The target is a THIF-type NAD/FAD binding fold domain-containing protein from Acidobacteriales bacterium 59-55. Its site spans a largely hydrophobic helical surface and neighboring strands near the C-terminus, which a 63-residue minibinder meets with two helices and a strand. All structures and effects here are computed, by comparing predicted interfaces, and none is measured.

Target sequence: MRIEHNVPAGLLENRRVRVLVVGAGGTGSAIVMGLPYLDQAMRAWGHSGGLDVWMMDADTVSETNCIRQPFSFSDLGLNKATVLVNRINLFWGTEWKSFPVHLDKRARINDVHPDIVIGCVDTRAARRAIEEALKTSLNRTSYWLLY

Starting binder: MSKKRKEIILKFTKLLLEYVEKVKKENPNIFVYFNFDLDDDDDDDDDDEEFKKSFEKIIKKFR

This is the structural model for those sequences.
């Protein structure tokens, strides 16, 4: 029998900060691998909810990826976002999620309702496409567009 | 959102952007978009305005 903690009322006020990471390439892998440490920092500061992270990428692991990115030959053909998220969940005990799809599916953004979106793409055209999708998807609340 | 939670969010945001800045040096196309929901049920508009000012001060350092 697993021991489960009752959630005190104060902990319910610490709703998880929802983060959507778009792109599981070199930039995205660097970002998502650092997020568990920020999650731990938030918890240490008294935010018991921490982070709730979703990672999105439609691409699968290729041999080229294994040369420069944190993928191995055992990952060949598996979804890049799913590989990375599963590794994090295994090591840190988190329940973070992956979406093996391209961001042109605005319904995923609305289902997640992210507090933070981190765009980790490698072209200006891809960056602009994501920024435009976010503007049309997140019009219900005040937004801060950062660099 | 409580005052304690707002303070932690500001500290987290600063650390996140410091980390993103290191990654940005290798990929200038990275971006961060913030969408914090401030319309909690507590009717404390002054605290929300203070949060927005503090948040904007943080992001200005990274522009």
């Amino acid at each position: 029998m697993r021991i489960e903690h009752n959630v005190p009322a104060g902990l319910l006020e610490n709703r998880r900060v929802r983060v959507l990471v778009v792109g599981a390439g070199g930039t995205g892998s660097a970002i998502v691998m650092g997020l568990p440490y920020l999650d731990q920092a938030m918890r240490a500061w008294g935010h018991s909810g921490g982070l709730d992270v979703w990672m999105m990428d439609a691409d699968t692991v290729s041999e080229t990826n294994c040369i420069r990115q944190p993928f191995s030959f055992s990952d060949l053909g598996l979804n890049k976002a799913t590989v990375l998220v599963n590794r994090i969940n295994l090591f840190w005990g988190t329940e973070w999620k992956s979406f093996p799809v391209h961001l042109d599916k605005r319904a995923r953004i609305n289902d997640v309702h992210p507090d933070i979106v981190i765009g980790c793409v490698d072209t200006r055209a891809a960056r602009r496409a994501i920024e435009e999708a976010l503007k049309t998807s997140l019009n219900r609340t005040s937004y801060w567009l950062l660099y | 959102m409580s005052k304690k939670r707002k303070e932690i969010i500001l500290k987290f945001t600063k650390l996140l952007l410091e980390y993103v800045e290191k990654v940005k040096k290798e990929n200038p196309n990275i971006f961060v978009y913030f969408n914090f929901d401030l319309d909690d049920d507590d009717d404390d508009d002054d605290d929300d305005e203070e949060f927005k000012k503090s948040f904007e001060k943080i992001i200005k350092k990274f522009r």

Mutated residues are always the binder's, and the partners they touch are the target's.

## Round 1: positions 5, 27, 31

Arg5Glu + Asn27Arg + Phe31Asp replaces an arginine beside target Arg15, an asparagine hydrogen-bonded to Thr27, and a phenylalanine against Arg127 and Ile130. The set is computed to be favorable and becomes the incumbent. Glu5 rests on target Asn14 and His47, Arg27 on Gly26 and Thr27, and Asp31 forms a salt bridge with Arg127. Better charge matching is a plausible reason.

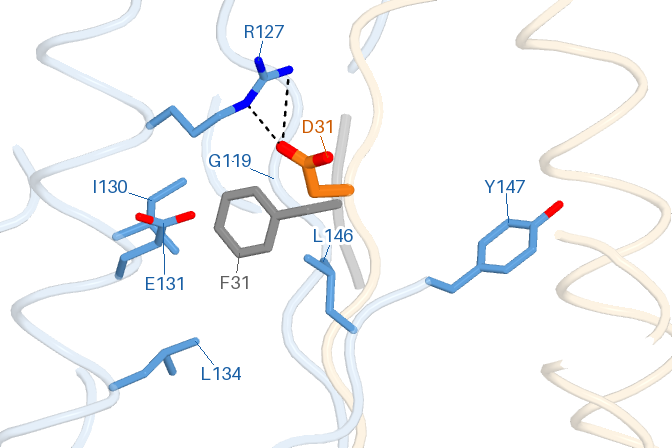
Phe31Asp near target Gly119 and Arg127, with the old side chain gray, the new one orange and target residues blue. These views use one predicted model apiece and draw its polar contacts as dashes; the discussion ignores those that don't recur across predictions.

## Round 2: positions 5, 12, 29, 59

In Glu5Thr + Phe12Val + Asn29Tyr + Ile59Asn, the best-embedded original residue is Phe12, among target Leu38, Met42, Leu51 and Ile116. The result is computed to be strongly unfavorable. Val12 reaches only Met42, probably underfilling the pocket, and Thr5 loses its hold.

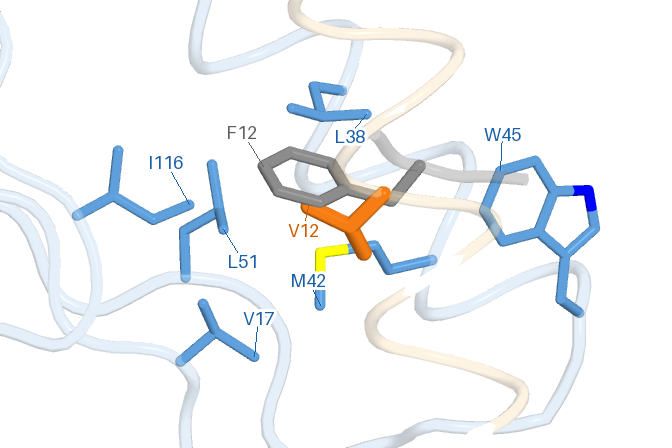
Phe12Val with target Leu38, Met42, Leu51 and Ile116.

## Round 3: positions 11, 19, 27, 55

Lys11Arg + Tyr19His + Arg27Phe + Phe55Leu alters residues touching, respectively, target Trp45, Ala30 to Gly34, Gly26 and Thr27, and Leu145. This combination is computed to be favorable, and all four carry forward. His19 adds a hydrogen bond to the target's Ile31 backbone, and Phe27 extends to Ala30, while Arg11 and Leu55 keep their partners. A closer fit along that target helix may explain the gain.

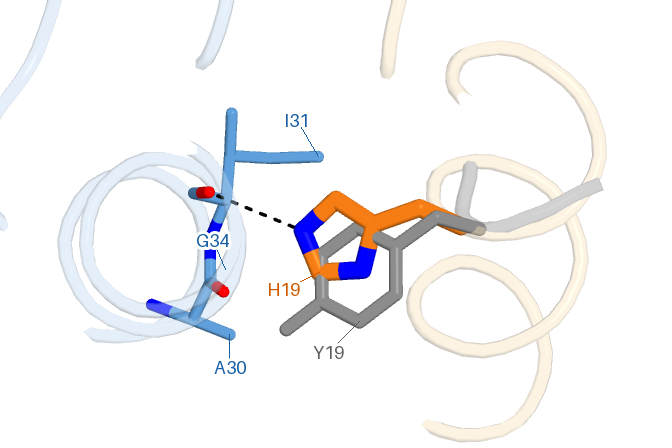
Tyr19His with target Ala30, Ile31 and Gly34.

## Round 4: positions 17, 27, 33, 36

Leu17Ser + Phe27His + Tyr33Trp + Phe36Gln changes contacts with target Tyr147, Ala30, the Val117/Ile130/Leu134 patch and Ile116, in that order. It is computed to be unfavorable. Trp33 still covers its patch, but the other three give up those partners, and new hydrogen bonds to target Thr27 and Ser142 apparently cannot compensate.

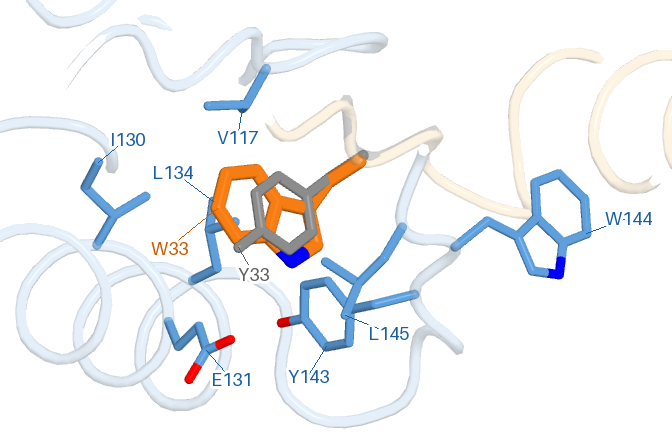
Tyr33Trp with target Val117, Ile130 and Leu134.

## Round 5: positions 56, 59, 63

Glu56Lys + Ile59Val + Arg63Gln concerns the binder's C-terminal end, which lies against target Leu145 to Tyr147. The effect is computed to be neutral, so the incumbent stays. Packing persists, although Gln63 drops a hydrogen bond to the target's Leu146 backbone. This edge seems tolerant, even of a charge reversal.

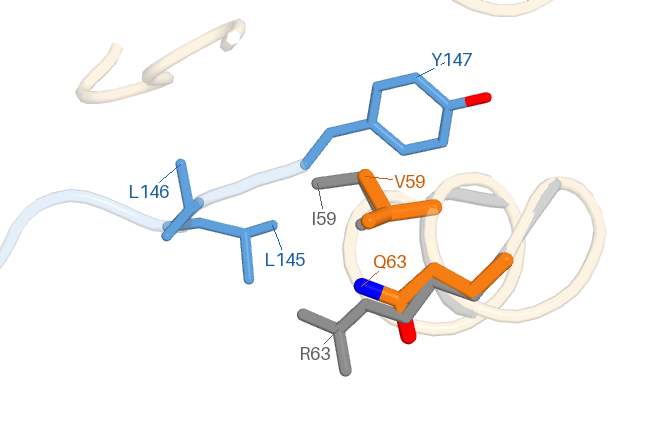
Ile59Val + Arg63Gln with target Leu145, Leu146 and Tyr147.

## Round 6: positions 27, 35, 36, 37

Before Phe27Leu + Asn35Leu + Phe36Tyr + Asp37Gln, Phe27 covers target Gly26, Thr27 and Ala30, Asn35 bonds to Ser142, and Phe36 touches Asp115 and Ile116. The change is computed to be unfavorable. Leu27 keeps only target Thr27, and Tyr36 only Asp115. These losses may outweigh Leu35 reaching Leu134 and Gln37 taking over the Ser142 bond.

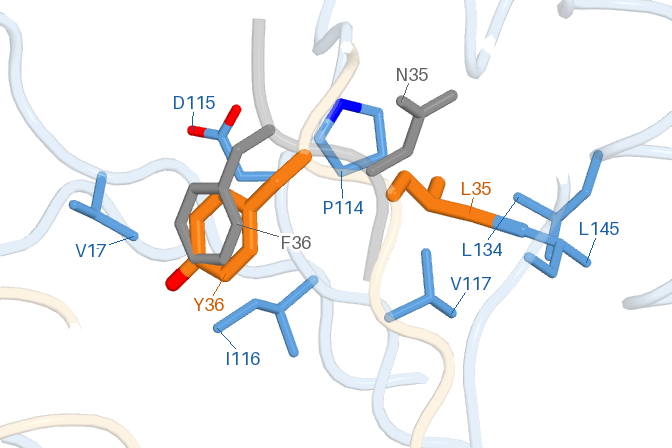
Asn35Leu + Phe36Tyr with target Asp115, Ile116 and Leu134.

## Round 7: positions 12, 17, 24, 56

Phe12Met + Leu17Met + Lys24Ile + Glu56Met involves the pocket phenylalanine, two residues near target Tyr147 and one on Leu145. The outcome is computed to be unfavorable. Met12 misses Leu51, and although Met17 and Ile24 touch Tyr147, binder Glu21 and Val32 lose their hydrogen bonds to it. Flexible methionine may fill the pocket less well than a ring.

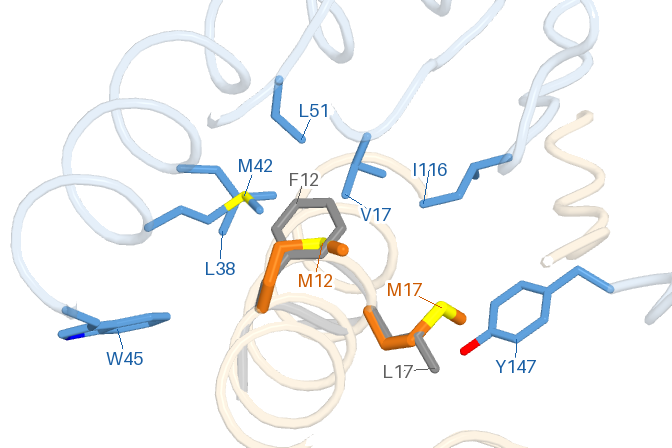
Phe12Met + Leu17Met with target Leu38, Met42, Leu51 and Tyr147.

## Round 8: positions 11, 30, 33, 59

Arg11Asn + Ile30Thr + Tyr33Lys + Ile59Leu replaces residues on target Trp45, Ile31, the Leu134 patch and Leu145. Together they are computed to be very unfavorable. The binder shifts, Thr30 leaves Ile31, and Leu59 disengages. Lys33 ends up beside target Arg127, likely trading hydrophobic burial for repulsion.

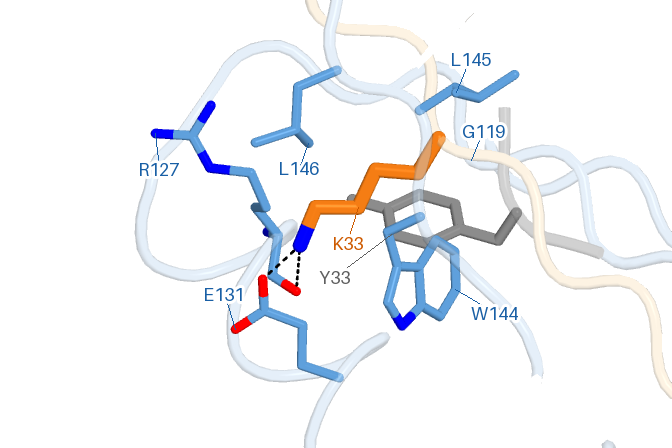
Tyr33Lys near target Gly119, Arg127 and Leu146, with the old binder laid onto the new pose.

## Round 9: positions 5, 17, 24

With Glu5Pro + Leu17Glu + Lys24Tyr, the contacts in question are Glu5 on target Asn14 and His47, and Leu17 on Tyr147, which Lys24 only grazes. The trio is computed to be markedly unfavorable. Pro5 moves to target Leu12, and neither Glu17 nor Tyr24 finds a steady partner. Proline may disturb the helix, while glutamate poorly replaces leucine against a ring.

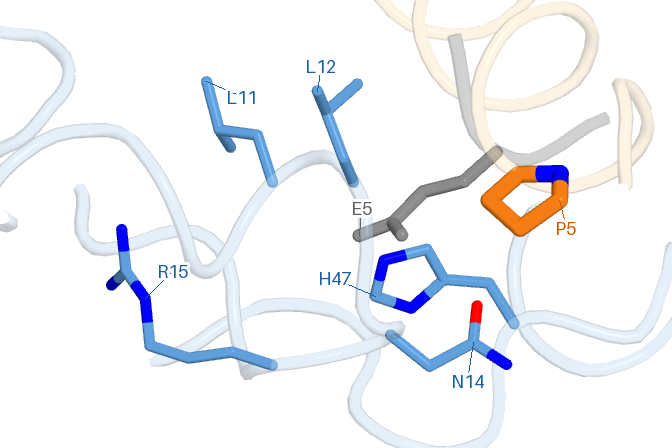
Glu5Pro with target Leu12, Asn14 and His47.

## Round 10: positions 21, 33, 59

Glu21Tyr + Tyr33Phe + Ile59Arg swaps a hydrogen-bond partner of target Tyr147, the ring on Leu134, and an isoleucine on Leu145 and Tyr147. This is computed to be unfavorable. Phe33 retains the patch, but Tyr21 detaches and Arg59 moves to Trp144, suggesting that the cost lies around Tyr147.

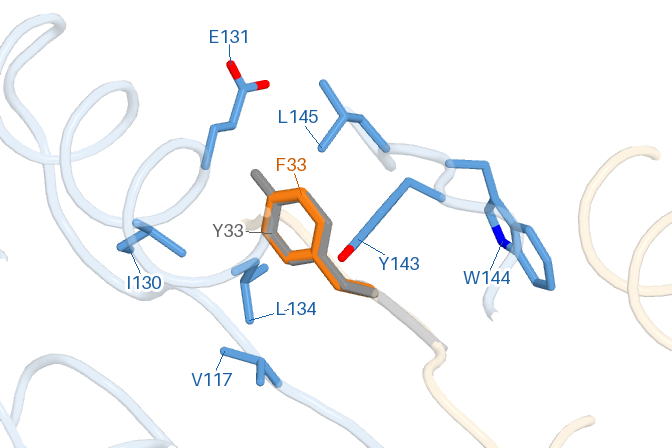
Tyr33Phe with target Val117, Ile130 and Leu134.

## Round 11: positions 12, 15, 21, 29

Phe12Lys + Leu15Ser + Glu21Ser + Asn29Ala takes in two residues sharing target Leu38, the Tyr147 hydrogen bond, and a loosely engaged loop position. The effect is computed to be heavily unfavorable. The pose changes, Lys12 turns toward target Asn14 and His47, Ser15 keeps only Trp45, and Ser21 lets go. The hydrophobic pocket presumably cannot accommodate a charge.

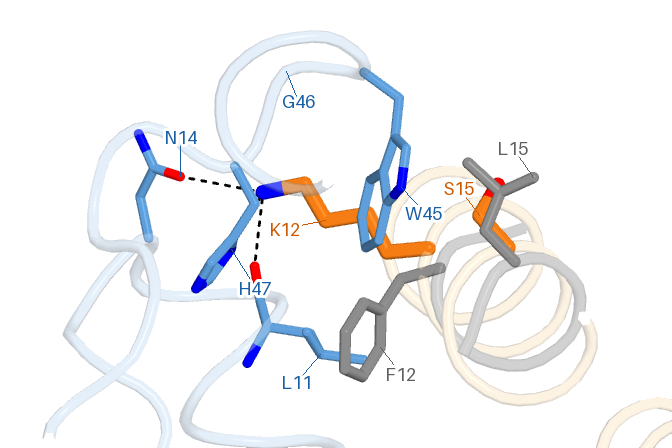
Phe12Lys + Leu15Ser near target Asn14, Trp45 and His47, with the old binder laid onto the new pose.

## Round 12: positions 12, 17, 21, 33

Phe12Leu + Leu17Phe + Glu21Lys + Tyr33Arg changes the rings on target Leu38 and Leu134 and two neighbors of Tyr147. The variant is computed to be strongly unfavorable. Leu12 misses Ile116, and Lys21 releases Tyr147. Arg33 gains a salt bridge with target Glu131 but loses Ile130, and binder Asp31 loses its own bridge. One new ion pair seems insufficient to repay this.

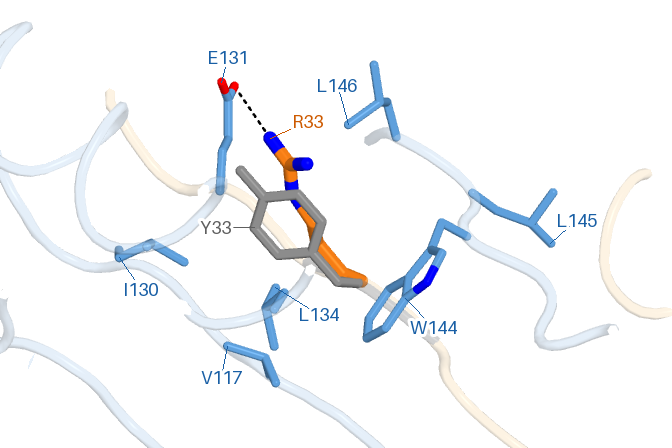
Tyr33Arg with target Ile130, Glu131 and Leu134.

## Round 13: positions 17, 19, 35, 36

Leu17Glu + His19Phe + Asn35Phe + Phe36Tyr replaces residues packed on target Tyr147 and Ile116 and two that bond to Ala30, Ile31 and Ser142. It is computed to be highly unfavorable. Phe19 and Phe35 add hydrophobic contacts but cannot make those side-chain hydrogen bonds. Glu17 again disengages and Tyr36 misses Ile116, so several losses probably combine.

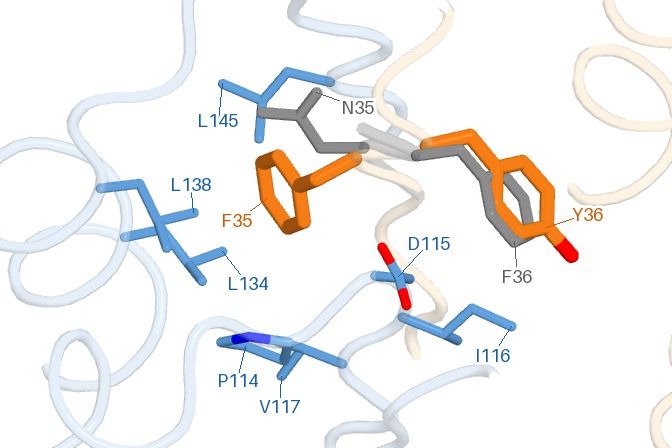
Asn35Phe + Phe36Tyr with target Asp115, Ile116, Leu134 and Leu138.

## Round 14: positions 27, 29, 30, 31

Phe27Thr + Asn29Asp + Ile30Thr + Asp31Glu rewrites the loop over target Thr27 and Ile31, along with the partner of Arg127. A large unfavorable effect is computed. The threonines shed the loop's packing, and Glu31 forms no salt bridge, lying near target Glu131 instead. Both the added polarity and the longer acid may hurt.

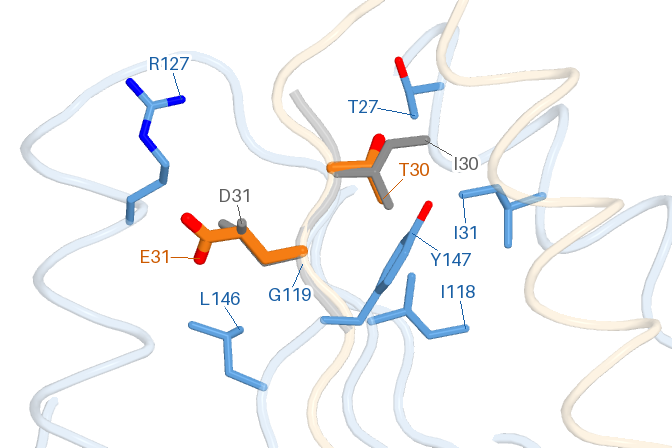
Asp31Glu + Ile30Thr with target Thr27, Ile31 and Arg127.

## Round 15: positions 5, 9, 23, 35

In Glu5Met + Ile9Ser + Val23Ala + Asn35Gln, the original residues touch target His47, Val17, Ala30 and Ile31, and Ser142. The set is computed to be sharply unfavorable. Met5 keeps its partners, but Ser9 leaves Val17, Ala23 scarcely reaches Ile31, and Gln35 loses the Ser142 hydrogen bond. Shrinking two hydrophobic helix residues probably contributes.

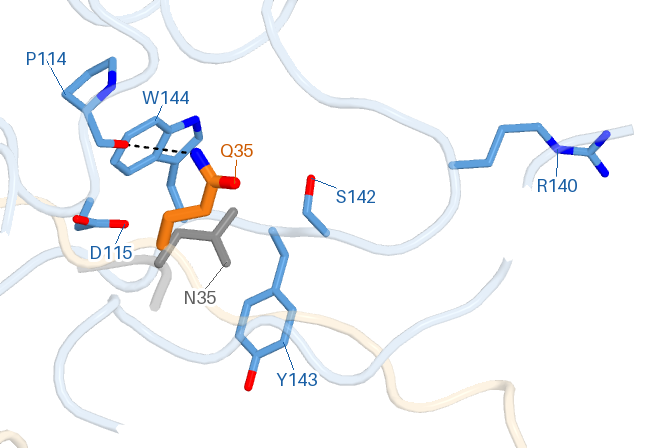
Asn35Gln with target Asp115, Ser142 and Trp144.

## Round 16: positions 8, 11, 34, 36

Ile8Tyr + Arg11Trp + Phe34Ile + Phe36His alters two residues on target Trp45 and two on Ile116. This is computed to be very unfavorable. The new rings at 8 and 11 gain partners and Ile34 keeps Ile116, so the contacts explain the result poorly. His36 does move to Tyr143, and binder Leu15 loses Trp45.

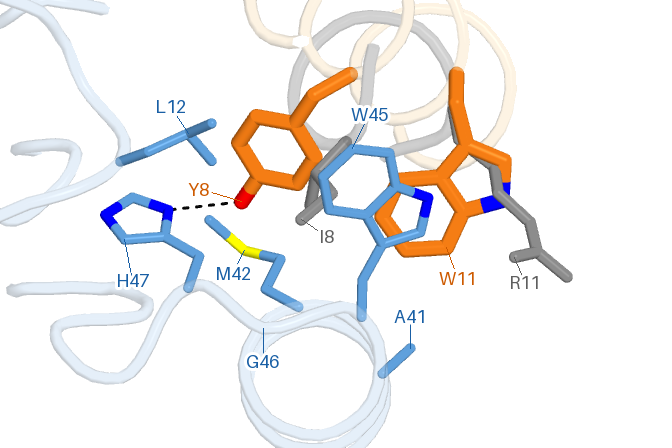
Ile8Tyr + Arg11Trp with target Met42, Trp45 and His47.

## Round 17: positions 8, 34, 36, 62

Ile8Leu + Phe34Met + Phe36Tyr + Phe62Tyr changes an isoleucine on target Met42 and Trp45, both rings on Ile116, and one on Tyr147. The outcome is computed to be strongly unfavorable. Leu8 loses Met42, neither Met34 nor Tyr36 packs on Ile116, and Tyr62 only brushes Tyr147. Even conservative swaps seem to loosen the fit when combined.

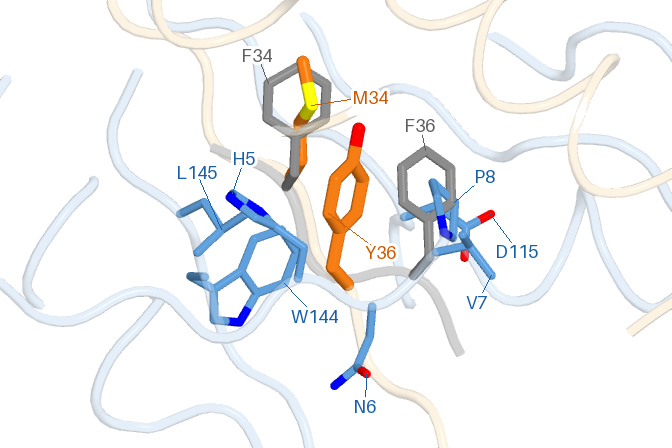
Phe34Met + Phe36Tyr with target Asp115, Trp144 and Leu145.

## Round 18: positions 26, 27, 31, 63

Glu26Tyr + Phe27Tyr + Asp31Gln + Arg63Met involves one residue with no steady partner and others on target Thr27, Arg127 and Tyr147. It is computed to make essentially no difference, and the incumbent remains. Tyr27 still covers target Gly26 and Thr27, and Gln31 bonds to the Arg127 backbone, suggesting that the salt bridge is replaceable.

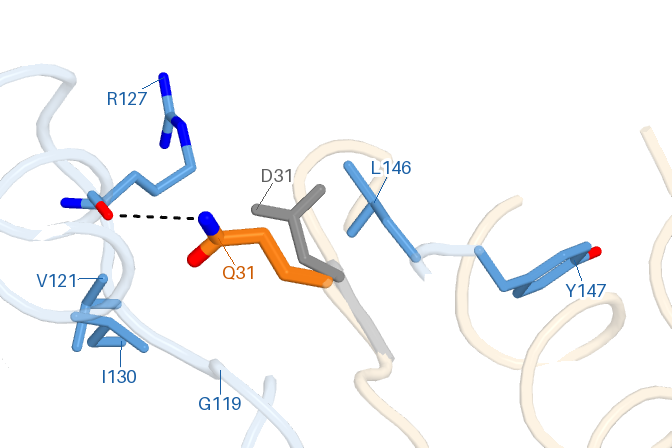
Asp31Gln with target Gly119 and Arg127.

## Round 19: positions 17, 34, 36

Leu17Ile + Phe34Asn + Phe36Trp replaces the leucine on target Tyr147 and the two rings on Ile116. The change is computed to be severely unfavorable. Ile17 disengages, Trp36 turns to target Val17, and Asn34 loses both Ile116 and its backbone bond to Leu145. Weakened strand pairing is a likely cause.

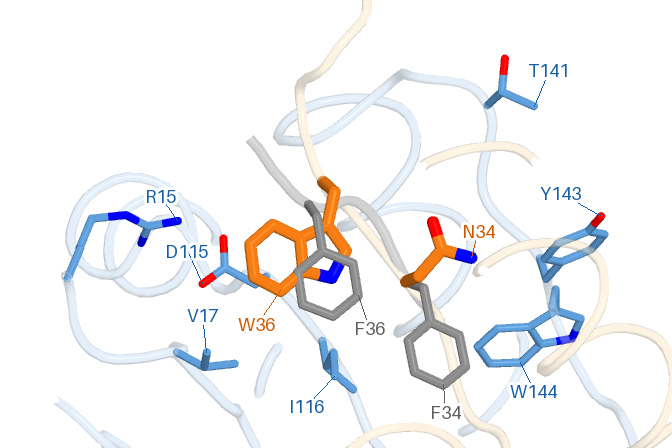
Phe34Asn + Phe36Trp with target Val17, Asp115 and Ile116.

## What the target wants

The best design is the round 3 incumbent, carrying Arg5Glu + Lys11Arg + Tyr19His + Arg27Phe + Phe31Asp + Phe55Leu when counting from the latest residue replaced, with position 27 originally asparagine. Its interface is confidently predicted.

Final binder: MSKKEKEIILRFTKLLLEHVEKVKKEFPNIDVYFNFDLDDDDDDDDDDEEFKKSLEKIIKKFR

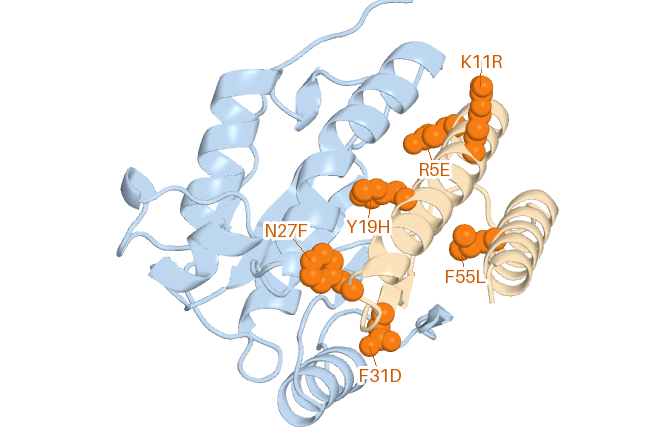
The whole final complex, with the target pale blue, the binder pale orange and side chains that differ from the start as orange spheres.

Because mutations came in groups, individual preferences are inferences. The predictions favor Phe12 in the target's Leu38/Met42/Leu51/Ile116 pocket, supported by hydrophobic binder residues at 8, 9, 15, 23 and 30. They also favor a backbone-paired binder strand, with Tyr33 on the target's Leu134 patch and Phe34 and the adjoining Phe36 on Ile116.

Around that core, the predictions prefer binder His19 bonding to target backbone, phenylalanine or tyrosine at 27, aspartate or glutamine at 31, Asn35 by target Ser142, and Leu17 and Glu21 against target Tyr147. Binder positions 26, 56 and 63 appear permissive. They disfavor shrinking or charging the hydrophobic anchors, placing positive charge near target Arg15 or Arg127, and buying new contacts at the expense of strand pairing.